The target is phage tail protein E from Arsenophonus.

Target sequence: MKKTSNILTINLEEPISRGETPISQVTLRKPQVGDLRGVQLSPLMQMDIDAMIKVLPRIMTSSLNEQEMRQMSPGDFFNLANELGLFLLPKSVTADFPTP

Starting minibinder: EDEEEAELKLAFLLNTFLSFVKYMKDGKLIDPDDVKEIARSFRRKIRRSSIDIEEVARLFPTDDDLVKLFIEFIESDDDDVLFELLDVIEDSQ

Structure prediction before any mutation:
Amino acid sequence: MKKTSNILTINLEEPISRGETPISQVTLRKPQVGDLRGVQLSPLMQMDIDAMIKVLPRIMTSSLNEQEMRQMSPGDFFNLANELGLFLLPKSVTADFPTP
Amino acid sequence: EDEEEAELKLAFLLNTFLSFVKYMKDGKLIDPDDVKEIARSFRRKIRRSSIDIEEVARLFPTDDDLVKLFIEFIESDDDDVLFELLDVIEDSQ
């Protein structure tokens, strides 16, 4: 009955301006197939930044517009992208990751 | 044990960082201040991990100089070390 967490909450180190109330937290839901429309799966699985930029706005529960996405600090975006990648990857893929 | 899971998370974190390095090489992220912010975020995530930084050597099986530079990068907040590391990674791609 209880699911593993389908929500990822990330605190921003650099809050994004939205009028008088800054955005200091981003919440992502687990993507569904429709959220991946127009995004090639292979680049997304390889952590391609352009693919990540397309998917992230579709799965934010507190939707950021394009101007707000551009305000995100590079460090916060890096953290967000890394957490999304871990959120998307099945365990079988991570188990196949080569070890030196 | 949890060490193996931590190593997998480190490998993903490294891969994410390398994707940003590729983004920079493609001319899509050229502001040095942005690079420094990404490096600080990467460093912070590694420092929060439970894996010993010396385990990183298993991720770079063929280049002792790269491993030493990477460890120095993680252990210091020195931007000169960061840019030296990026130059070495660029040559290995």

Every structure and binding effect described here was computed, and none was measured.

The first trial changed the binder's leucine 8 to tryptophan and phenylalanine 20 to valine, and predicted binding was weaker. Leu8 had touched target Thr94, while Phe20 had nestled against target Ile49, Phe77 and Phe78. The variant could not be placed reliably, but valine may have been too small for that hydrophobic patch. The starting sequence remained the working design.

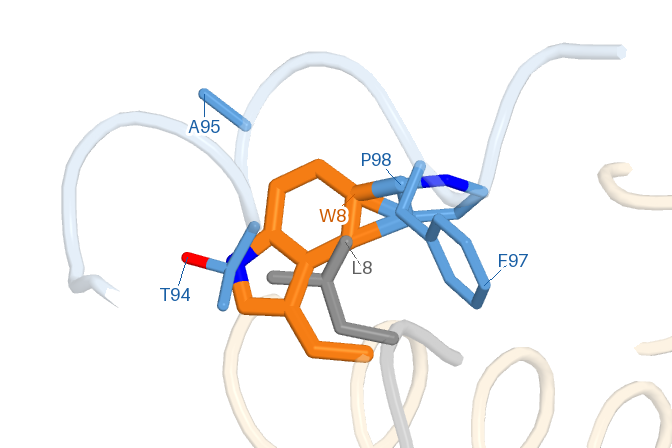
Leucine 8 to tryptophan near target Thr94 and Phe97, with the old side chain gray, the new one orange and target residues blue. Each close-up shows one of several predicted models, with close polar atoms joined by dashes; the text follows the consensus of the predictions, so the two can differ.

Swapping leucine 8 to phenylalanine and isoleucine 38 to valine left predicted binding about the same. Phe8, on the binder's first helix, still met target Thr94, and Val38, on the second, still rested on target Pro74 and Phe78. Both swaps preserved hydrophobic character, and neither was kept.

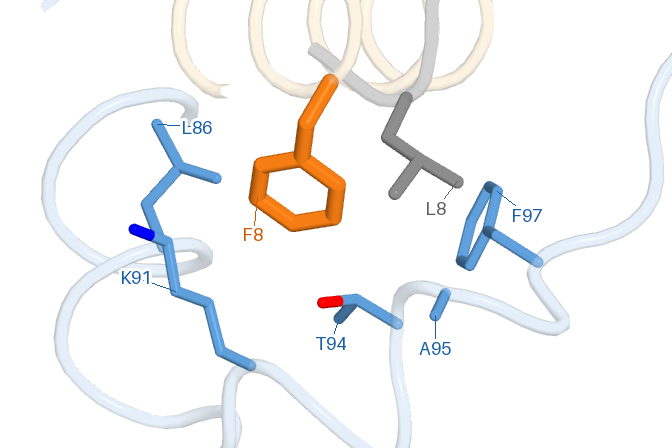
Leucine 8 to phenylalanine, with target Lys91, Thr94 and Phe97.

Lysine 28 to glutamate, together with phenylalanine 42 to tryptophan, had a strongly negative predicted effect. Lys28, in a binder loop, had formed a salt bridge with target Asp50, and Phe42 had leaned on target Phe78. Glutamate might repel the aspartate and tryptophan might crowd the ring, but no dependable structure emerged to support either idea. The pair was discarded.

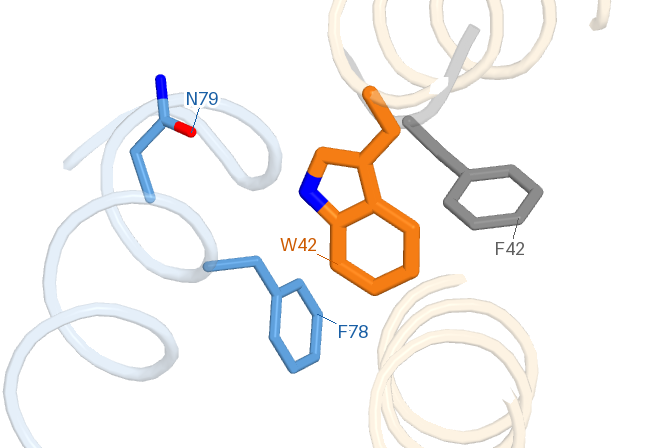
Phenylalanine 42 to tryptophan beside target Phe78 and Asn79.

With arginine 58 to glutamate and leucine 59 to valine, both on the third helix, predicted binding weakened. Arg58 had no lasting contact with the target, and Leu59 only grazed target Pro100. These contacts did not explain the loss, and the variant, whose placement was uncertain, was dropped.

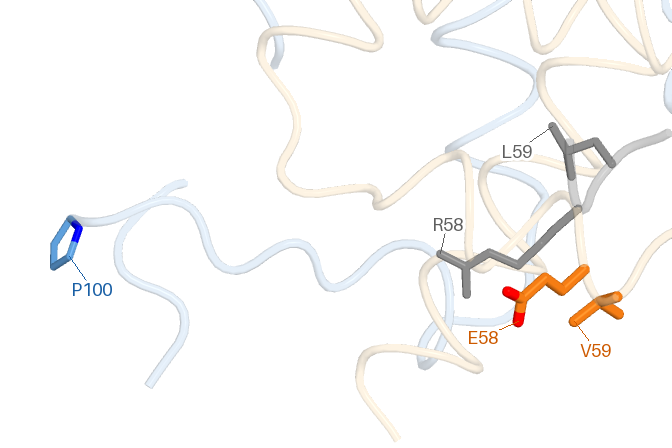
Arginine 58 to glutamate and leucine 59 to valine, with target Pro100.

The next trial paired threonine 16 to isoleucine with phenylalanine 17 to lysine, and predicted binding was much weaker. Both original residues had touched target Phe78, and Thr16 had also met target Met47 and hydrogen-bonded to target Asn82. Isoleucine lacks the hydroxyl for that bond, and lysine would bring charge to a hydrophobic surface. Either could have contributed, although the modelled complex was unreliable. Neither swap was retained.

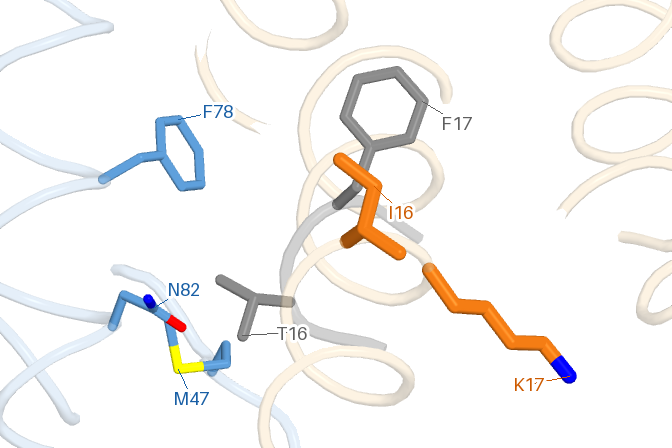
Threonine 16 to isoleucine and phenylalanine 17 to lysine, with target Met47, Phe78 and Asn82.

Changing arginine 48 to lysine made no appreciable difference to predicted binding. The swap conserved a positive charge on the second helix, where neither side chain engaged the target consistently. The working design stayed as it was.

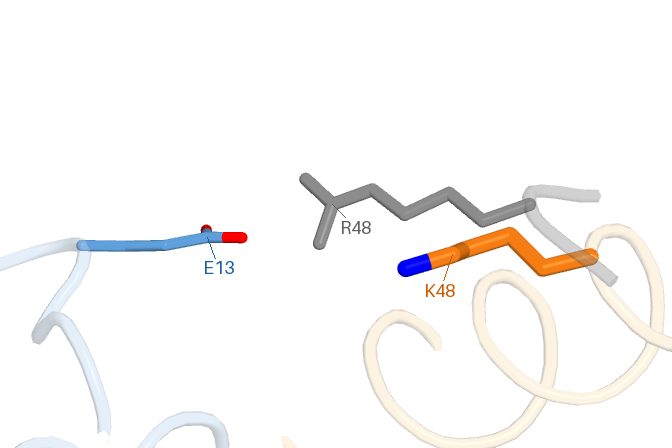
Arginine 48 to lysine, with target Glu13.

For tyrosine 23 to asparagine with isoleucine 38 to valine, the predicted effect was positive. Tyr23 had lain against target Ile49 and hydrogen-bonded to target Asp50, whereas the shorter Asn23 bonded to the target backbone at Gln46 and Met47. Val38 stayed on target Pro74 and Phe78. Nearby, binder Phe20 shifted from target Ile49 to Met47, and binder Ser41 reached target Phe78. Valine's earlier appearance in a neutral pair suggested that asparagine mattered more, without proving it. Both swaps entered the working design.

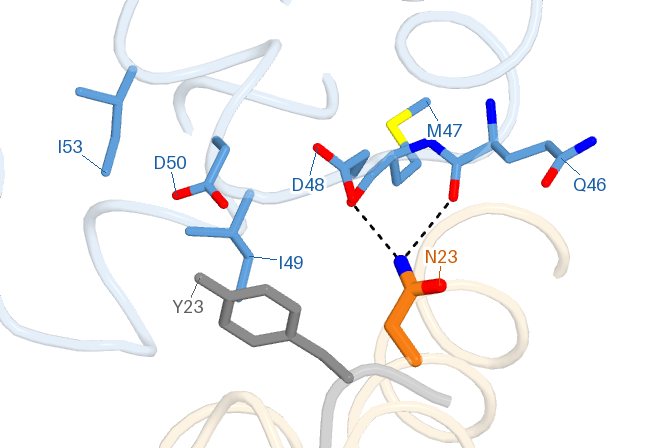
Tyrosine 23 to asparagine, with target Gln46, Met47, Ile49 and Asp50.

Leucine 8 to tyrosine and phenylalanine 12 to arginine together left predicted binding essentially level. Leu8 by now had no regular target partner, while Tyr8 lay along target Leu89, Pro90 and Lys91 and hydrogen-bonded to the backbone of that leucine. Arg12 kept the phenylalanine's contacts with target Leu86 and Leu89 but lost those with Met47, Asn82 and Gly85. A gain at one position may have offset a loss at the other. The pair was not adopted.

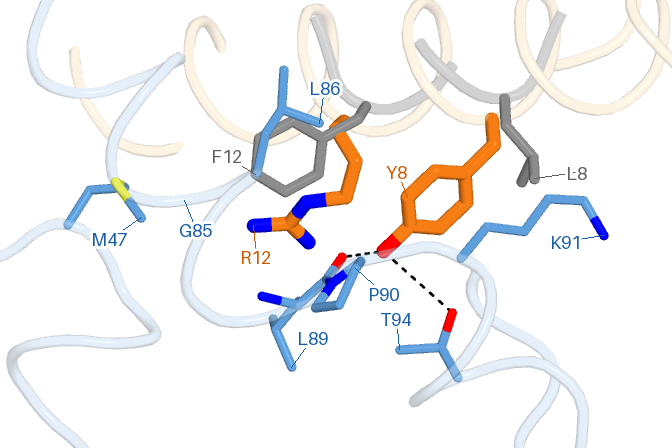
Leucine 8 to tyrosine and phenylalanine 12 to arginine, with target Met47, Leu86, Leu89 and Lys91.

Predicted binding grew stronger with leucine 8 to alanine and leucine 13 to threonine. Ala8 merely brushed target Leu89. Leu13 had touched target Phe78, but Thr13 instead sat against target Asn82 and hydrogen-bonded to it, a plausible match between a small hydroxyl-bearing side chain and an amide. Binder Lys9, Phe12 and Lys45 also gained contacts with target Leu86, Met45 and Phe78, respectively. Both swaps were carried forward, their separate contributions unknown.

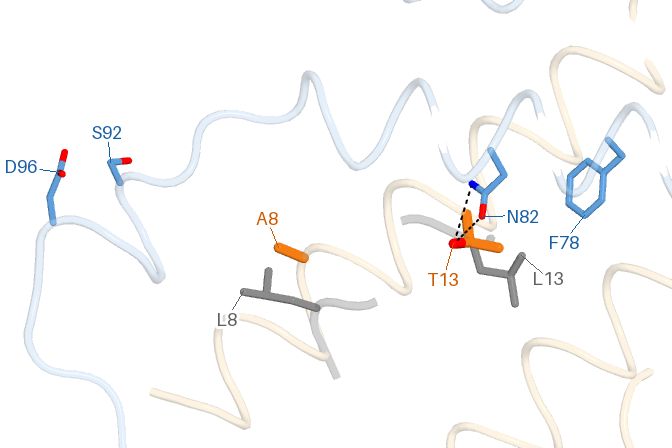
Leucine 8 to alanine and leucine 13 to threonine, with target Phe78, Asn82 and Ser92.

Combining glutamate 1 to leucine with phenylalanine 42 to isoleucine made predicted binding far weaker. Glu1 had made no persistent target contact, whereas Phe42 had met target Phe78. The variant yielded no trustworthy arrangement and was set aside. Both replacements of Phe42 had now accompanied large losses, suggesting that its ring fitted particularly well, though neither was tested alone.

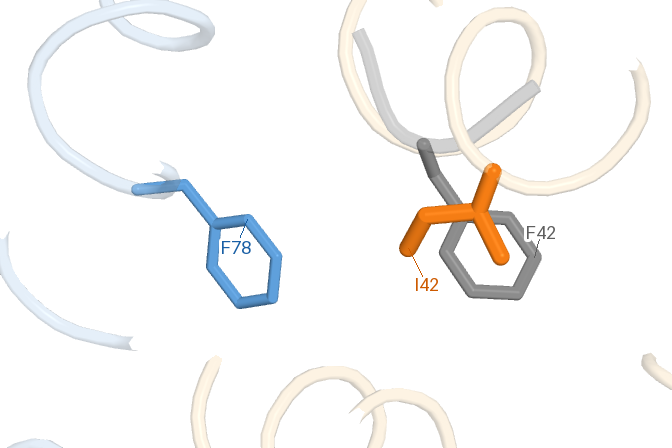
Phenylalanine 42 to isoleucine beside target Phe78.

The single swap of glutamate 37 to serine had a positive predicted effect. On the second helix, Glu37 had held its negative charge close to that of target Glu14. The small, neutral Ser37 fitted against target Pro74 and hydrogen-bonded to the backbone of target Gly75. Relief of repulsion, the new bond or both probably accounted for the gain, and serine joined the working design.

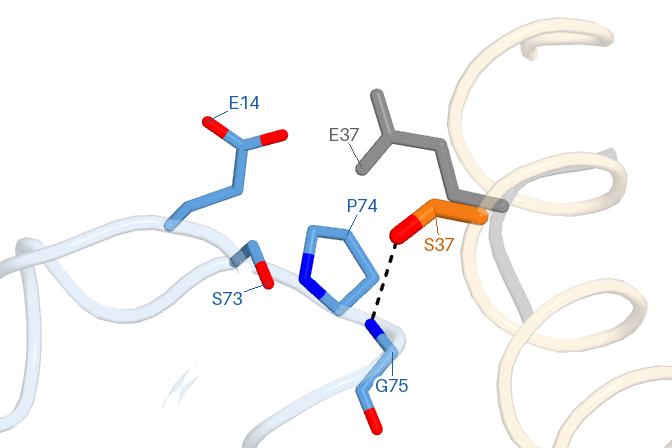
Glutamate 37 to serine, with target Glu14, Pro74 and Gly75.

Threonine 16 to valine with phenylalanine 20 to leucine gave weaker predicted binding. Valine, similar to threonine in shape, kept the same neighbours but could not hydrogen-bond to target Asn82. Leu20 retained target Phe77 and Phe78 and picked up Ile49, while losing Met47 and Ala81. Binder Ser19 and Asn23 also lost their hold on target Met47. Either the missing hydroxyl or the missing ring could have mattered, and both swaps were rejected.

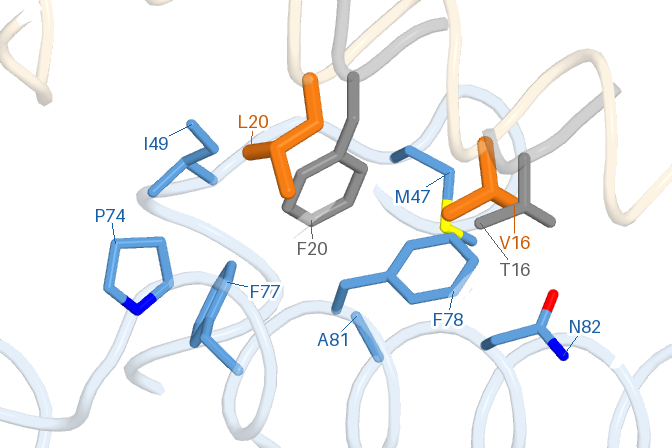
Threonine 16 to valine and phenylalanine 20 to leucine, with target Met47, Phe77, Phe78 and Asn82.

The predicted effect of phenylalanine 12 to tyrosine with phenylalanine 17 to tyrosine was negative. Tyr12 gained a hydrogen bond to the backbone of target Met45 but lost touch with target Met47, and Tyr17 remained on target Phe78. Binder Thr16, however, no longer sat snugly against target Phe78 and Asn82. The added hydroxyls may have disturbed the first helix's fit more than the new bond could repay. The working design kept both phenylalanines.

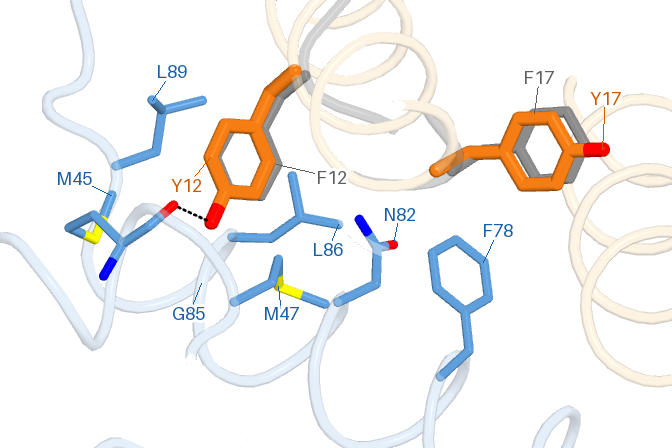
Phenylalanine 12 to tyrosine and phenylalanine 17 to tyrosine, with target Met45, Met47, Phe78 and Leu86.

When phenylalanine 17 to tyrosine was paired with phenylalanine 20 to alanine, predicted binding was much weaker. Phe20 had spanned target Met47, Phe77, Phe78 and Ala81, of which alanine reached only Phe78. Tyr17 came away from that target ring, as did binder Thr16, Ser41 and Lys45, although binder Leu29 moved onto it. The pair appeared to loosen the centre of the interface and was discarded.

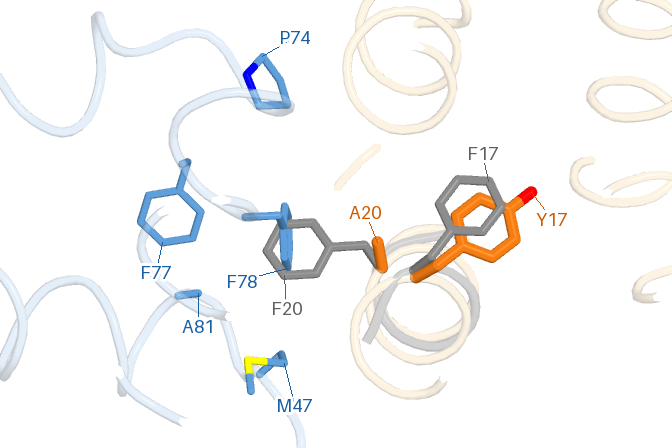
Phenylalanine 17 to tyrosine and phenylalanine 20 to alanine, with target Met47, Phe77, Phe78 and Ala81.

A trial of glutamate 1 to serine and phenylalanine 83 to tyrosine produced stronger predicted binding. Neither position, at the binder's amino terminus and on its fifth helix, held a stable target contact before or after, so the contacts offered no explanation. Both swaps were kept.

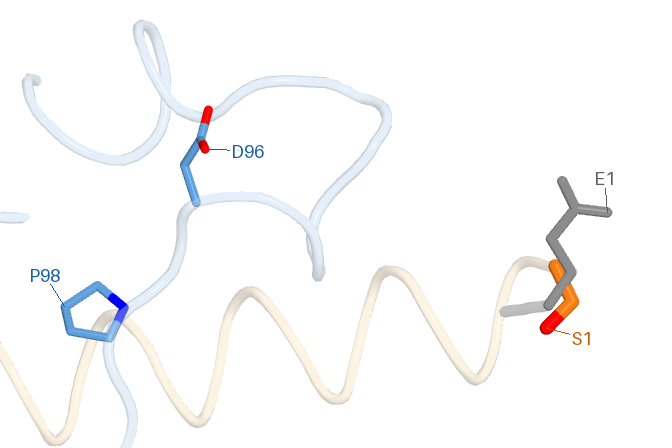
Glutamate 1 to serine, with target Asp96 and Pro98.

On its own, phenylalanine 20 to leucine had a large negative predicted effect. Leucine still touched target Met47 and Phe78 but no longer reached Phe77 or Ala81, and binder Ser19 slipped off target Met47. Hydrophobicity alone was apparently insufficient here, and the breadth of the aromatic ring seemed to matter, consistent with every earlier replacement of Phe20. The swap was not kept.

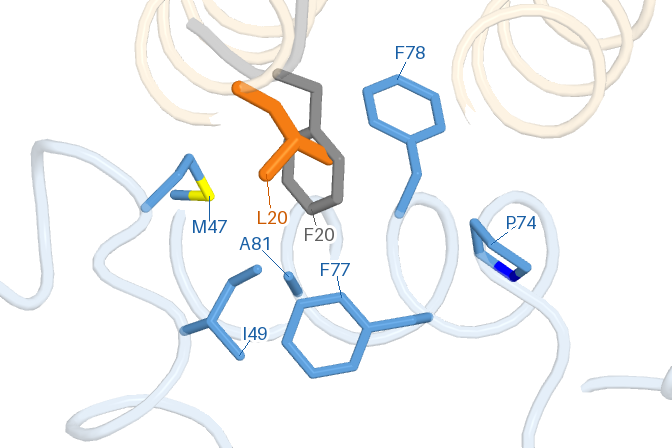
Phenylalanine 20 to leucine, with target Met47, Phe77, Phe78 and Ala81.

The best design overall carried glutamate 1 to serine, leucine 8 to alanine, leucine 13 to threonine, tyrosine 23 to asparagine, glutamate 37 to serine, isoleucine 38 to valine and phenylalanine 83 to tyrosine. Its predicted binding was far stronger than that of the starting design, and its interface was modelled with confidence.

Final minibinder: SDEEEAEAKLAFTLNTFLSFVKNMKDGKLIDPDDVKSVARSFRRKIRRSSIDIEEVARLFPTDDDLVKLFIEFIESDDDDVLYELLDVIEDSQ

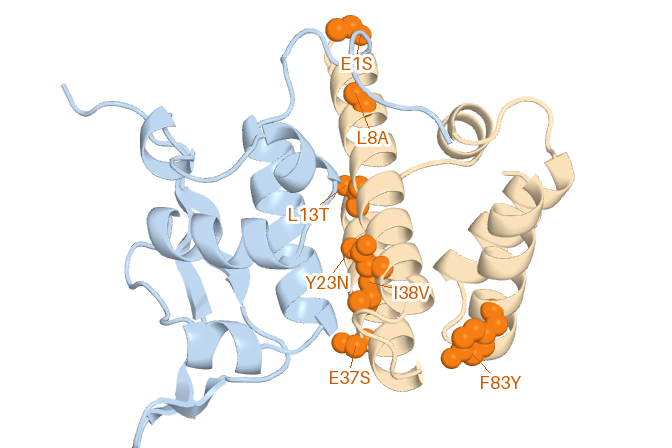
The whole final complex, with the target pale blue, the binder pale orange and side chains that differ from the start as orange spheres.

The predictions favored a binder whose first two helices surrounded target Phe78 with phenylalanines at 17, 20 and 42 and a branched hydrophobic residue at 38. The evidence was clearest for binder Phe20, which also reached target Met47, Phe77 and Ala81. Binder Phe12 extended the hydrophobic surface to target Met45, Leu86 and Leu89, although arginine was tolerated there alongside Tyr8.

Around this core, the predictions favored small polar side chains: threonines at binder positions 13 and 16 to bond with target Asn82, and serines at 37 and 41 to bond with the backbone of target Gly75. Binder Arg44 and Lys45 supplied positive partners for target Glu13 and Glu83. The clearest things to avoid were a smaller side chain at binder position 20 and a negative charge at 37. On the less direct evidence of paired swaps, the predictions also disfavored replacing binder Phe42, adding polarity at 17, removing the hydroxyl at 16 or reversing the charge at 28.